# Minibinder designs against UDP-glucose 6-dehydrogenase

Target, UDP-glucose 6-dehydrogenase from Betaproteobacteria: MAVKLKTRFGDLSGRHFAVWGLAFKPNTDDMREAPSRTLIADLFAAGATVTAYDPVAMDEARRIFGDEPRLSYASNSLAALDGADALIIVTEWKEFRSVDLAAVQQRLKQPVIVDGRNLFAPDSVRGQGVEYLCIGRDSRR

Starting minibinder: SKYLSPKEKKREARKVARELKRALKKGLAKNPKLKESYLSRKNALMERMDEYSDKEYAMVMEEFRRMVRFANKLKNA

Backbone model:
Amino acid sequence: MAVKLKTRFGDLSGRHFAVWGLAFKPNTDDMREAPSRTLIADLFAAGATVTAYDPVAMDEARRIFGDEPRLSYASNSLAALDGADALIIVTEWKEFRSVDLAAVQQRLKQPVIVDGRNLFAPDSVRGQGVEYLCIGRDSRR
Amino acid sequence: SKYLSPKEKKREARKVARELKRALKKGLAKNPKLKESYLSRKNALMERMDEYSDKEYAMVMEEFRRMVRFANKLKNA
């Protein structure tokens, strides 16, 4: 995932990313094997900062990451987007599927979504003027 | 529980944002990319301050105060 971000944005140092999802999967706060841990660590190593939102797992994330100034938390999914260079999705929470893409577009510095969970149809997102990068989908898209 | 009017919230937010700007310039002087990331984040949050709910406002203000503490810690290190 960090490779796709570097390809799109170049140097990630000084950039800020919104991360939706922290838990391993929906309906749990379990983060033991969560991809969010690796992603966030990779973003920090590249010199980026993060605001995260998860409907259930933020207290568990606070326990794991501790007092980490490069990581902030938002009270809802849309608030996490403010000032971010892109949105990264790593847990397939149902509420993320129904997001208002116009609001995403208005809050991000650039309307870019990196979808690690295949929540959206690429043509639907791109048809609304949002750049869409997905993982594990048909490589032609 | 203590309420602030919308004007009082904005005044308090501007006060803390100025403190944050000063703290970031001193504490992250040797880390210009991280400084710029925090300043850009601060500016984006301030631009939307009038639109935040009470819960959102409280979390944004906590984020600002946490950033101030971090920047001051680095200045003193």
């Amino acid at each position: 995932m960090a490779v796709k971000l570097k390809t799109r944005f170049g140097d990630l140092s000084g950039r800020h990313f919104a991360v939706w999802g922290l838990a391993f999967k929906p309906n749990t706060d379990d983060m033991r094997e969560a991809p969010s841990r690796t992603l966030i660590a990779d973003l920090f190593a590249a010199g980026a900062t993060v605001t995260a939102y998860d409907p259930v797992a933020m207290d568990e994330a606070r326990r794991i990451f501790g007092d980490e100034p490069r990581l902030s938390y938002a009270s809802n999914s849309l608030a996490a987007l403010d000032g971010a260079d892109a949105l990264i999705i790593v847990t397939e929470w149902k509420e993320f599927r129904s997001v208002d893409l116009a609001a995403v577009q208005q809050r991000l510095k650039q309307p870019v979504i990196v979808d690690g969970r295949n929540l959206f149809a690429p043509d639907s997102v791109r048809g609304q003027g949002v750049e869409y990068l997905c993982i594990g989908r048909d490589s032609r898209r | 529980s203590k309420y602030l009017s919308p004007k009082e919230k904005k005044r308090e937010a501007r006060k803390v944002a100025r403190e944050l700007k000063r703290a970031l310039k001193k504490g992250l002087a040797k880390n210009p990319k991280l400084k710029e990331s925090y300043l850009s984040r601060k500016n984006a949050l301030m631009e939307r301050m009038d639109e935040y709910s009470d819960k959102e406002y409280a979390m944004v203000m906590e984020e600002f105060r946490r950033m101030v503490r971090f920047a001051n810690k680095l200045k003193n290190a």

All structures and binding outcomes here were predicted from models of the complex, and none was measured.

## 1. S40E

S40E left predicted binding unchanged relative to the starting design, which remained the template (the best design so far). Ser40, on the binder's second helix, had hydrogen-bonded to the target's Lys109, and glutamate formed a salt bridge there instead. Nearby, binder Tyr38 gained packing against target Thr49, while binder Arg41 traded some contacts for a hydrogen bond to target His16. The charge pair brought no evident advantage.

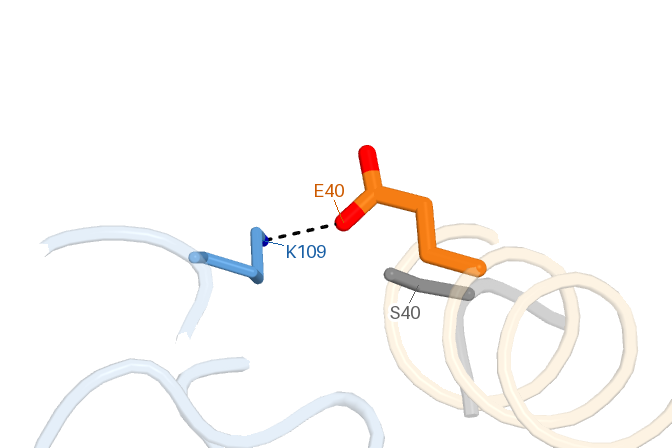
S40E beside target Lys109, with the old side chain in gray, the new one in orange and target residues in blue. Dashes in these pictures mark polar contacts in a single prediction; the text goes by what most predictions agree on, which may be fewer bonds.

## 2. R41I and E56F

With R41I and E56F, the design ranked far lower and could not be placed reliably on the target. In the second helix, Arg41 had rested against target His16 and Thr51 and hydrogen-bonded to Thr51 and the Asp82 backbone. In the third, Glu56 had hydrogen-bonded to target Asn76. Neither hydrophobic replacement could supply those bonds, although the two effects could not be separated.

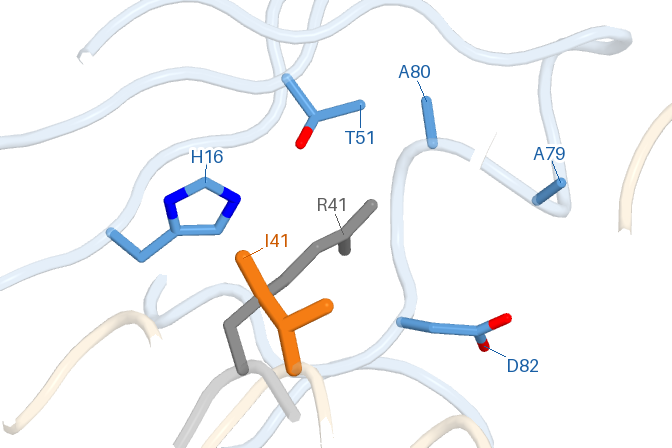
R41I overlaid on the template's pose, near target His16, Thr51 and Asp82.

## 3. R48Y and F70Y

Together, R48Y and F70Y were predicted to be very harmful, and no dependable binding mode emerged. Arg48, in the second helix, had formed a salt bridge with target Asp82, while Phe70, in the third, had leaned on target Pro69. Removing the charge at position 48 was a plausible cause, but this design isolated neither substitution.

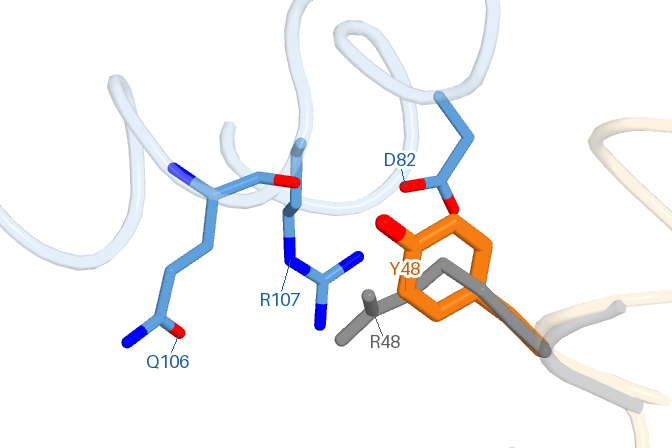
R48Y overlaid on the template's pose, near target Asp82, Gln106 and Arg107.

## 4. R48M

Predicted affinity decreased sharply with R48M alone, and the binder's placement became uncertain. Arg48 had lain against target Asp82 and Arg107, attracted to the first and close to the like charge of the second. Methionine offered a long, flexible chain but no charge. The salt bridge with Asp82 therefore seemed to outweigh any repulsion from Arg107, which could also account for the previous design.

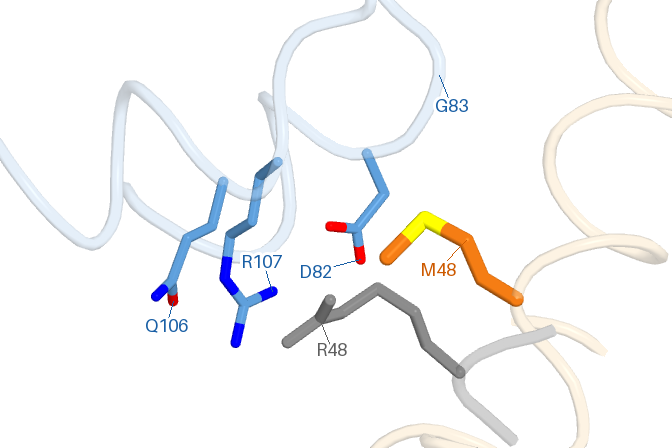
R48M with target Asp82, Gly83, Gln106 and Arg107.

## 5. M59A and E63Q

The design carrying M59A and E63Q, both in the third helix, ranked higher and became the template. Met59 had covered target Tyr73, Ala74 and Ser75, whereas alanine only grazed Tyr73 and Ser75. Glu63 had hydrogen-bonded to target Ser72, and glutamine stayed against that residue without the bond. Binder Tyr38 and Arg41 shifted as they had with S40E, and Arg48 lost its packing against target Asp82.

The contacts did not explain the gain. Less bulk or less negative charge may have suited this target strand, but neither substitution could be credited alone.

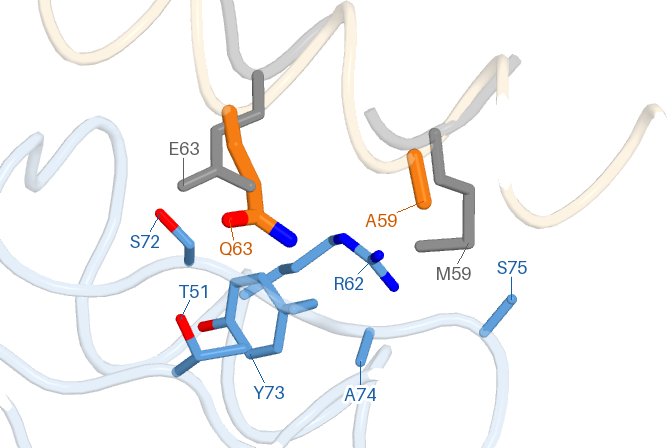
M59A and E63Q facing target Ser72, Tyr73, Ala74 and Ser75.

## 6. S37E and S40D

Combining S37E with S40D greatly reduced predicted binding and left the complex poorly defined. Ser37, in the second helix, had sat against target Gly14 and hydrogen-bonded to its backbone, and Ser40 had bonded to target Lys109. Since position 40 had already tolerated an acid, the likelier problem was a large, charged glutamate so close to the target backbone, though S37E was not tested alone.

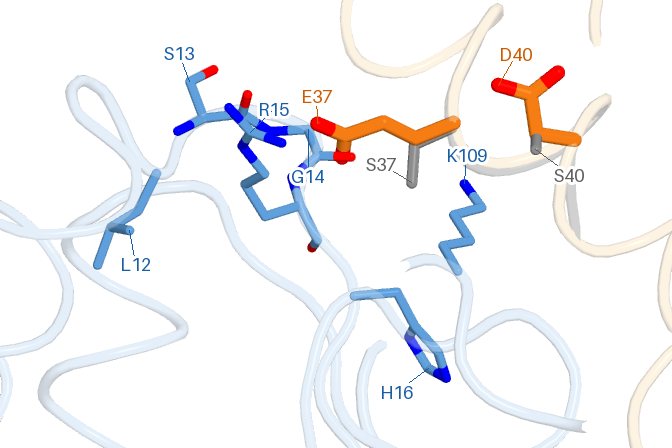
S37E and S40D overlaid on the template's pose, near target Gly14, His16 and Lys109.

## 7. L45K

L45K lowered predicted affinity. Leu45, in the second helix, had made only slight contact with target Asp82. Lysine brushed Asp82 and Ala79 without forming a salt bridge, and binder Arg41 lost its hydrogen bond to target Thr51. Another positive charge between Arg41 and Arg48 may have unsettled an arrangement that already served this acidic site.

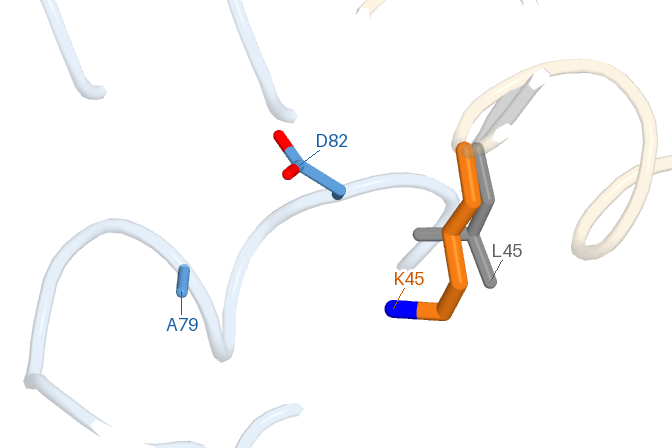
L45K near target Ala79 and Asp82.

## 8. L34V

The L34V design ranked lower than the template. Leu34, in the second helix, had lightly contacted target Gly14, Gly47 and Thr49, while the shorter valine reached only Gly14. Binder Ser37 also lost its hydrogen bond to the Gly14 backbone. Valine branches close to the backbone and is less suited to helices, so either its reach or its shape may have disturbed this spot.

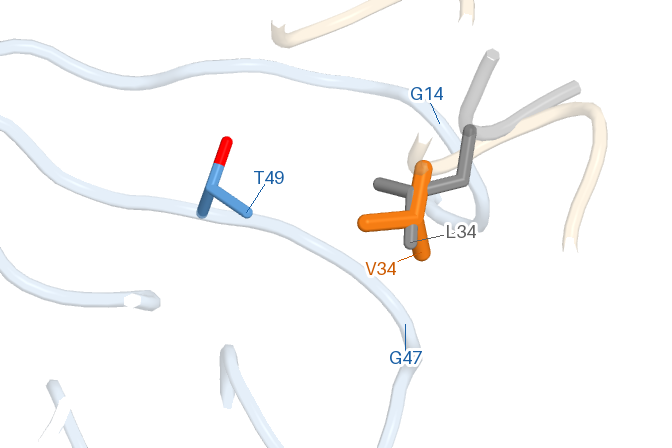
L34V near target Gly14, Gly47 and Thr49.

## 9. Q63F

Predicted binding was greatly reduced by Q63F. Like glutamine, phenylalanine lay against target Ser72, and binder Met67 even gained a contact with target Pro69, so the contacts did not account for the drop. A rigid, nonpolar ring may have been a poor match for the serine hydroxyl and the strand around it.

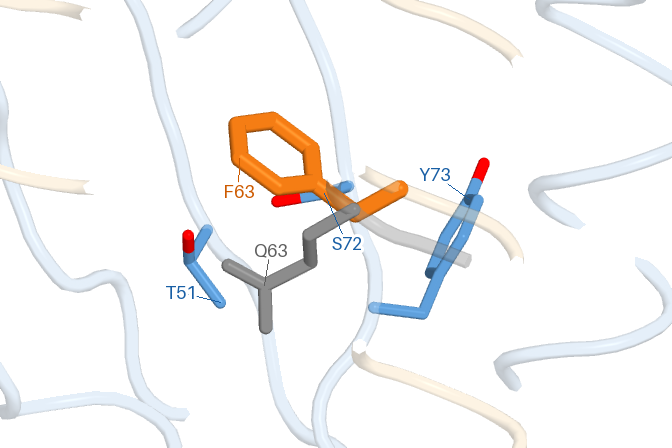
Q63F with target Thr51, Ser72 and Tyr73.

## 10. R41W and R69K

R41W with R69K ranked far lower, with no convincing arrangement of the complex. Arg41 had hydrogen-bonded to target His16 and Thr51, and Arg69, in the third helix, had formed a salt bridge with target Asp67. Lysine preserved the charge at position 69, whereas tryptophan replaced a flexible hydrogen-bond donor with a bulky ring. That made R41W the stronger suspect, without excluding a cost from R69K.

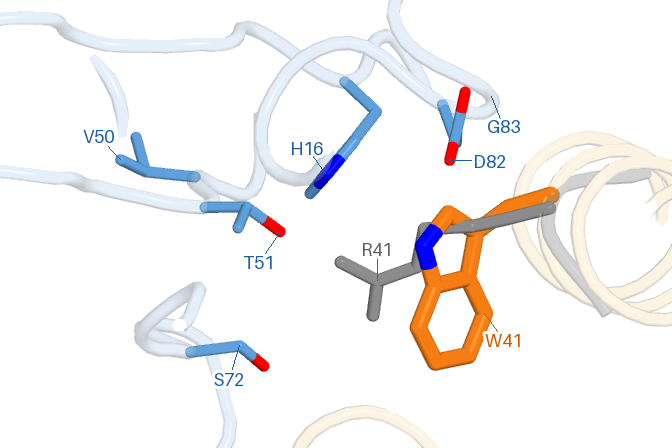
R41W overlaid on the template's pose, near target His16, Thr51 and Asp82.

## 11. R41A and E56L

Predicted affinity decreased steeply with R41A and E56L, and the binder's position was again unresolved. Alanine could not reach target His16 and Thr51 as Arg41 had, and leucine could not replace the hydrogen bond from Glu56 to target Asn76. Small, branched and aromatic replacements for Arg41 had now all accompanied large losses. This suggested a need for arginine's reach and polar tip, although each design had carried a second substitution.

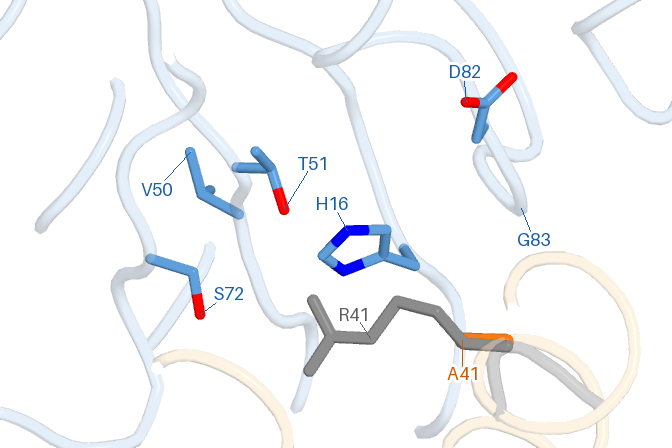
R41A overlaid on the template's pose, near target His16, Thr51 and Ser72.

## 12. S40R

S40R was predicted to be harmless, and the template stayed as it was. Arginine gave up serine's hydrogen bond to target Lys109 and only skimmed target Gly14. With glutamate and arginine each ranking about level with serine, the Lys109 contact appeared dispensable.

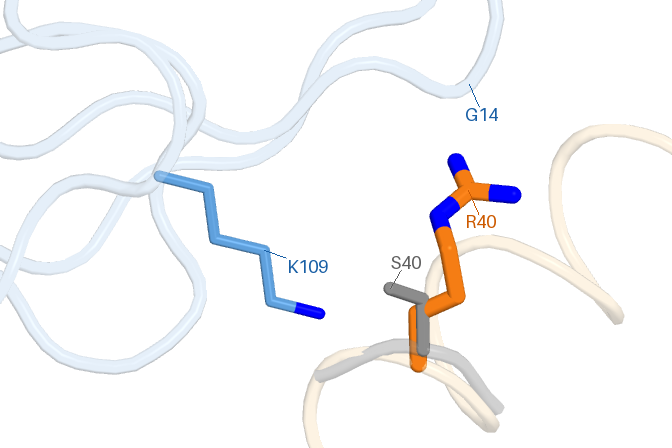
S40R near target Gly14 and Lys109.

## 13. Y38A

Predicted binding was improved by Y38A, which was carried into the template. Tyr38, in the second helix, had rested against target Thr49, and alanine made no lasting contact with the target. Other binder residues gained packing, however: Leu34 against target Gly14, Arg66 against Ser72 and Phe70 against Thr49. Removing the ring probably let both helices settle more closely, with Phe70 taking over at Thr49.

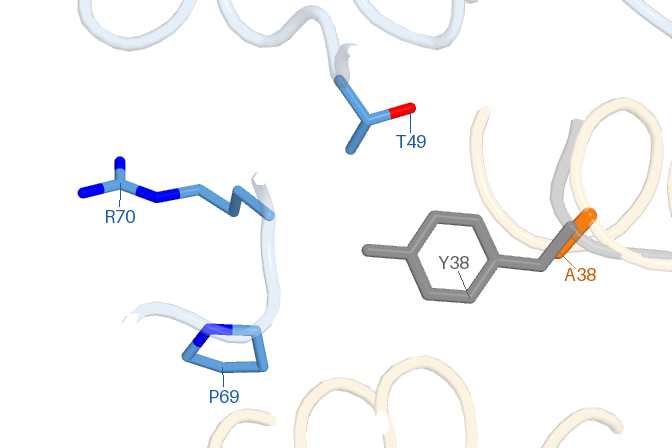
Y38A near target Thr49, Pro69 and Arg70.

## 14. F64M

F64M reduced predicted binding. At this third-helix position, neither phenylalanine nor methionine had a persistent contact with the target. The only interface change was that binder Arg66 no longer lay near the like charge of target Arg62, which did not explain a loss. Phe64 may instead have supported the binder's own fold.

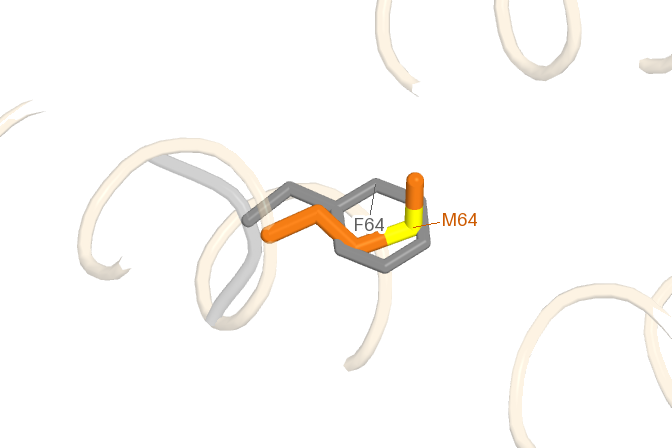
F64M, with no target residue close enough to be drawn.

## 15. R66H

R66H was predicted to be harmful. From the third helix, Arg66 had hydrogen-bonded to the backbone of target Glu68 and Leu71 and lain against Ser72. Histidine made only glancing contacts with those residues and with Asp67 and Pro69. It was probably too short to reach the backbone carbonyls that arginine's guanidinium group could bridge, and escaping the nearby charge of target Arg62 did not compensate.

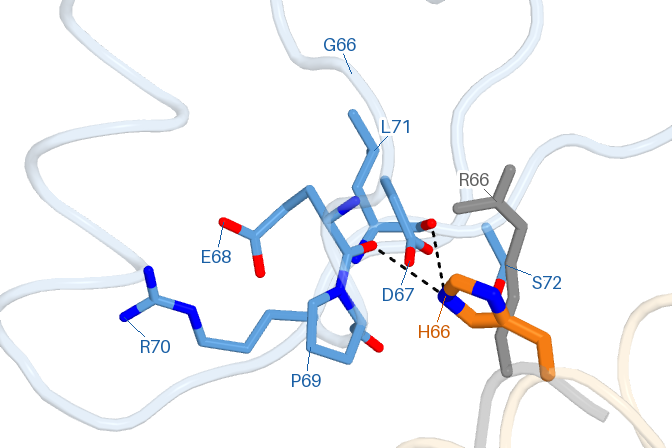
R66H beside the target segment from Gly66 to Ser72.

## 16. L34K

With L34K, predicted binding was unchanged and the template kept its leucine. Lysine retained leucine's packing against target Gly14 and extended it to Ser13, while binder Arg66 moved away from target Arg62. Taken with L34V, this suggested that position 34 needed a reasonably long, helix-friendly side chain but not necessarily a wholly nonpolar one.

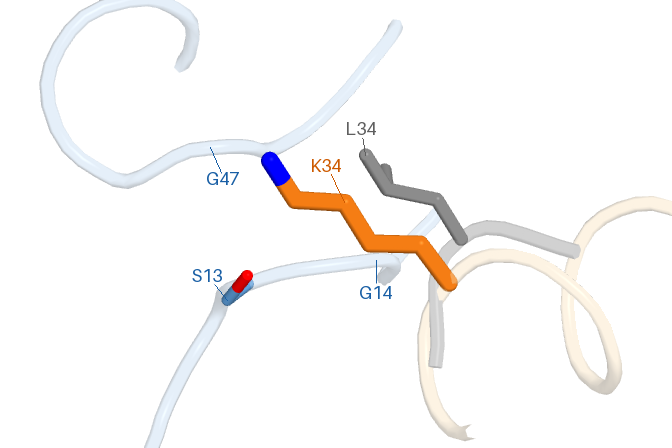
L34K with target Ser13, Gly14 and Gly47.

## 17. F70Y

On its own, F70Y increased predicted affinity and was kept. Tyrosine lay against target Thr49, Pro69 and Arg70, just as phenylalanine had. Binder Lys73 lost its contact with Pro69, and Arg66 again left the vicinity of target Arg62. The hydroxyl may have suited the partly polar surroundings, but no new hydrogen bond appeared to explain the gain. The result further implicated R48Y in design 3, although that design had used an earlier template.

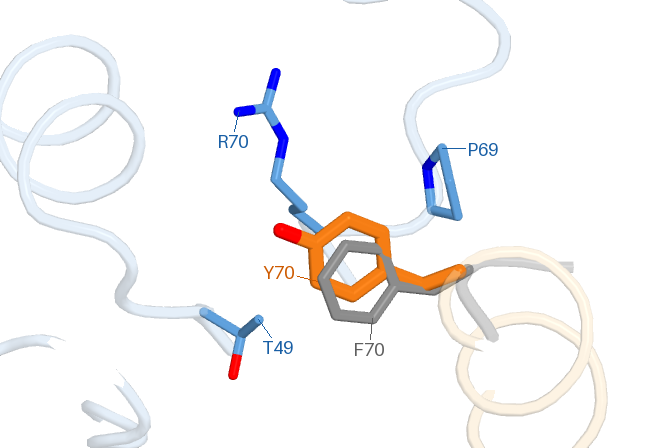
F70Y with target Thr49, Pro69 and Arg70.

## Final design and the target's preferences

The best design overall carried Y38A, M59A, E63Q and F70Y. It ranked far higher than the start, and its interface was predicted with confidence.

Final sequence: SKYLSPKEKKREARKVARELKRALKKGLAKNPKLKESALSRKNALMERMDEYSDKEYAAVMEQFRRMVRYANKLKNA

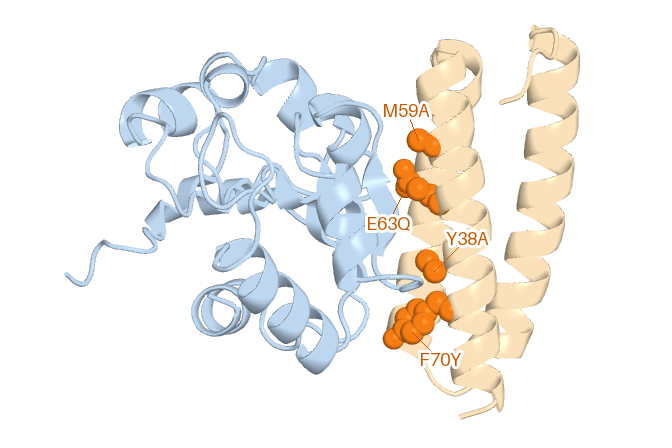
The final complex, with the target in pale blue, the binder in pale orange and side chains that differ from the start as orange spheres.

The predictions favored long, basic binder side chains at the main polar sites: Arg48 paired with target Asp82, Arg66 bonded to the backbone of target Glu68 and Leu71, and Arg41 bonded to target His16 and Thr51. Single substitutions supported the first two, while the case for Arg41 rested on double substitutions.

Binder Ser37 against the target's Gly14 backbone, Glu56 at Asn76 and Arg69 at Asp67 also looked worth keeping, though none was changed alone. The binder's Lys33, Tyr52 and Lys55, contacting target Asp11, Asp82 and Ser75 respectively, were never varied.

For packing, the models favored tyrosine at binder position 70 over target Thr49, Pro69 and Arg70, with a small residue at 38 apparently making room. Alanine at 59 and glutamine at 63 were favored as a pair. Leucine or lysine served at 34, and position 40 accepted either charge.

The predictions argued against removing the arginines, placing phenylalanine at 63, shortening Leu34 to valine, putting lysine at 45 or replacing Phe64 with methionine. Overall, they favored preserving the polar anchors and trimming selected side chains between them over simply adding contacts.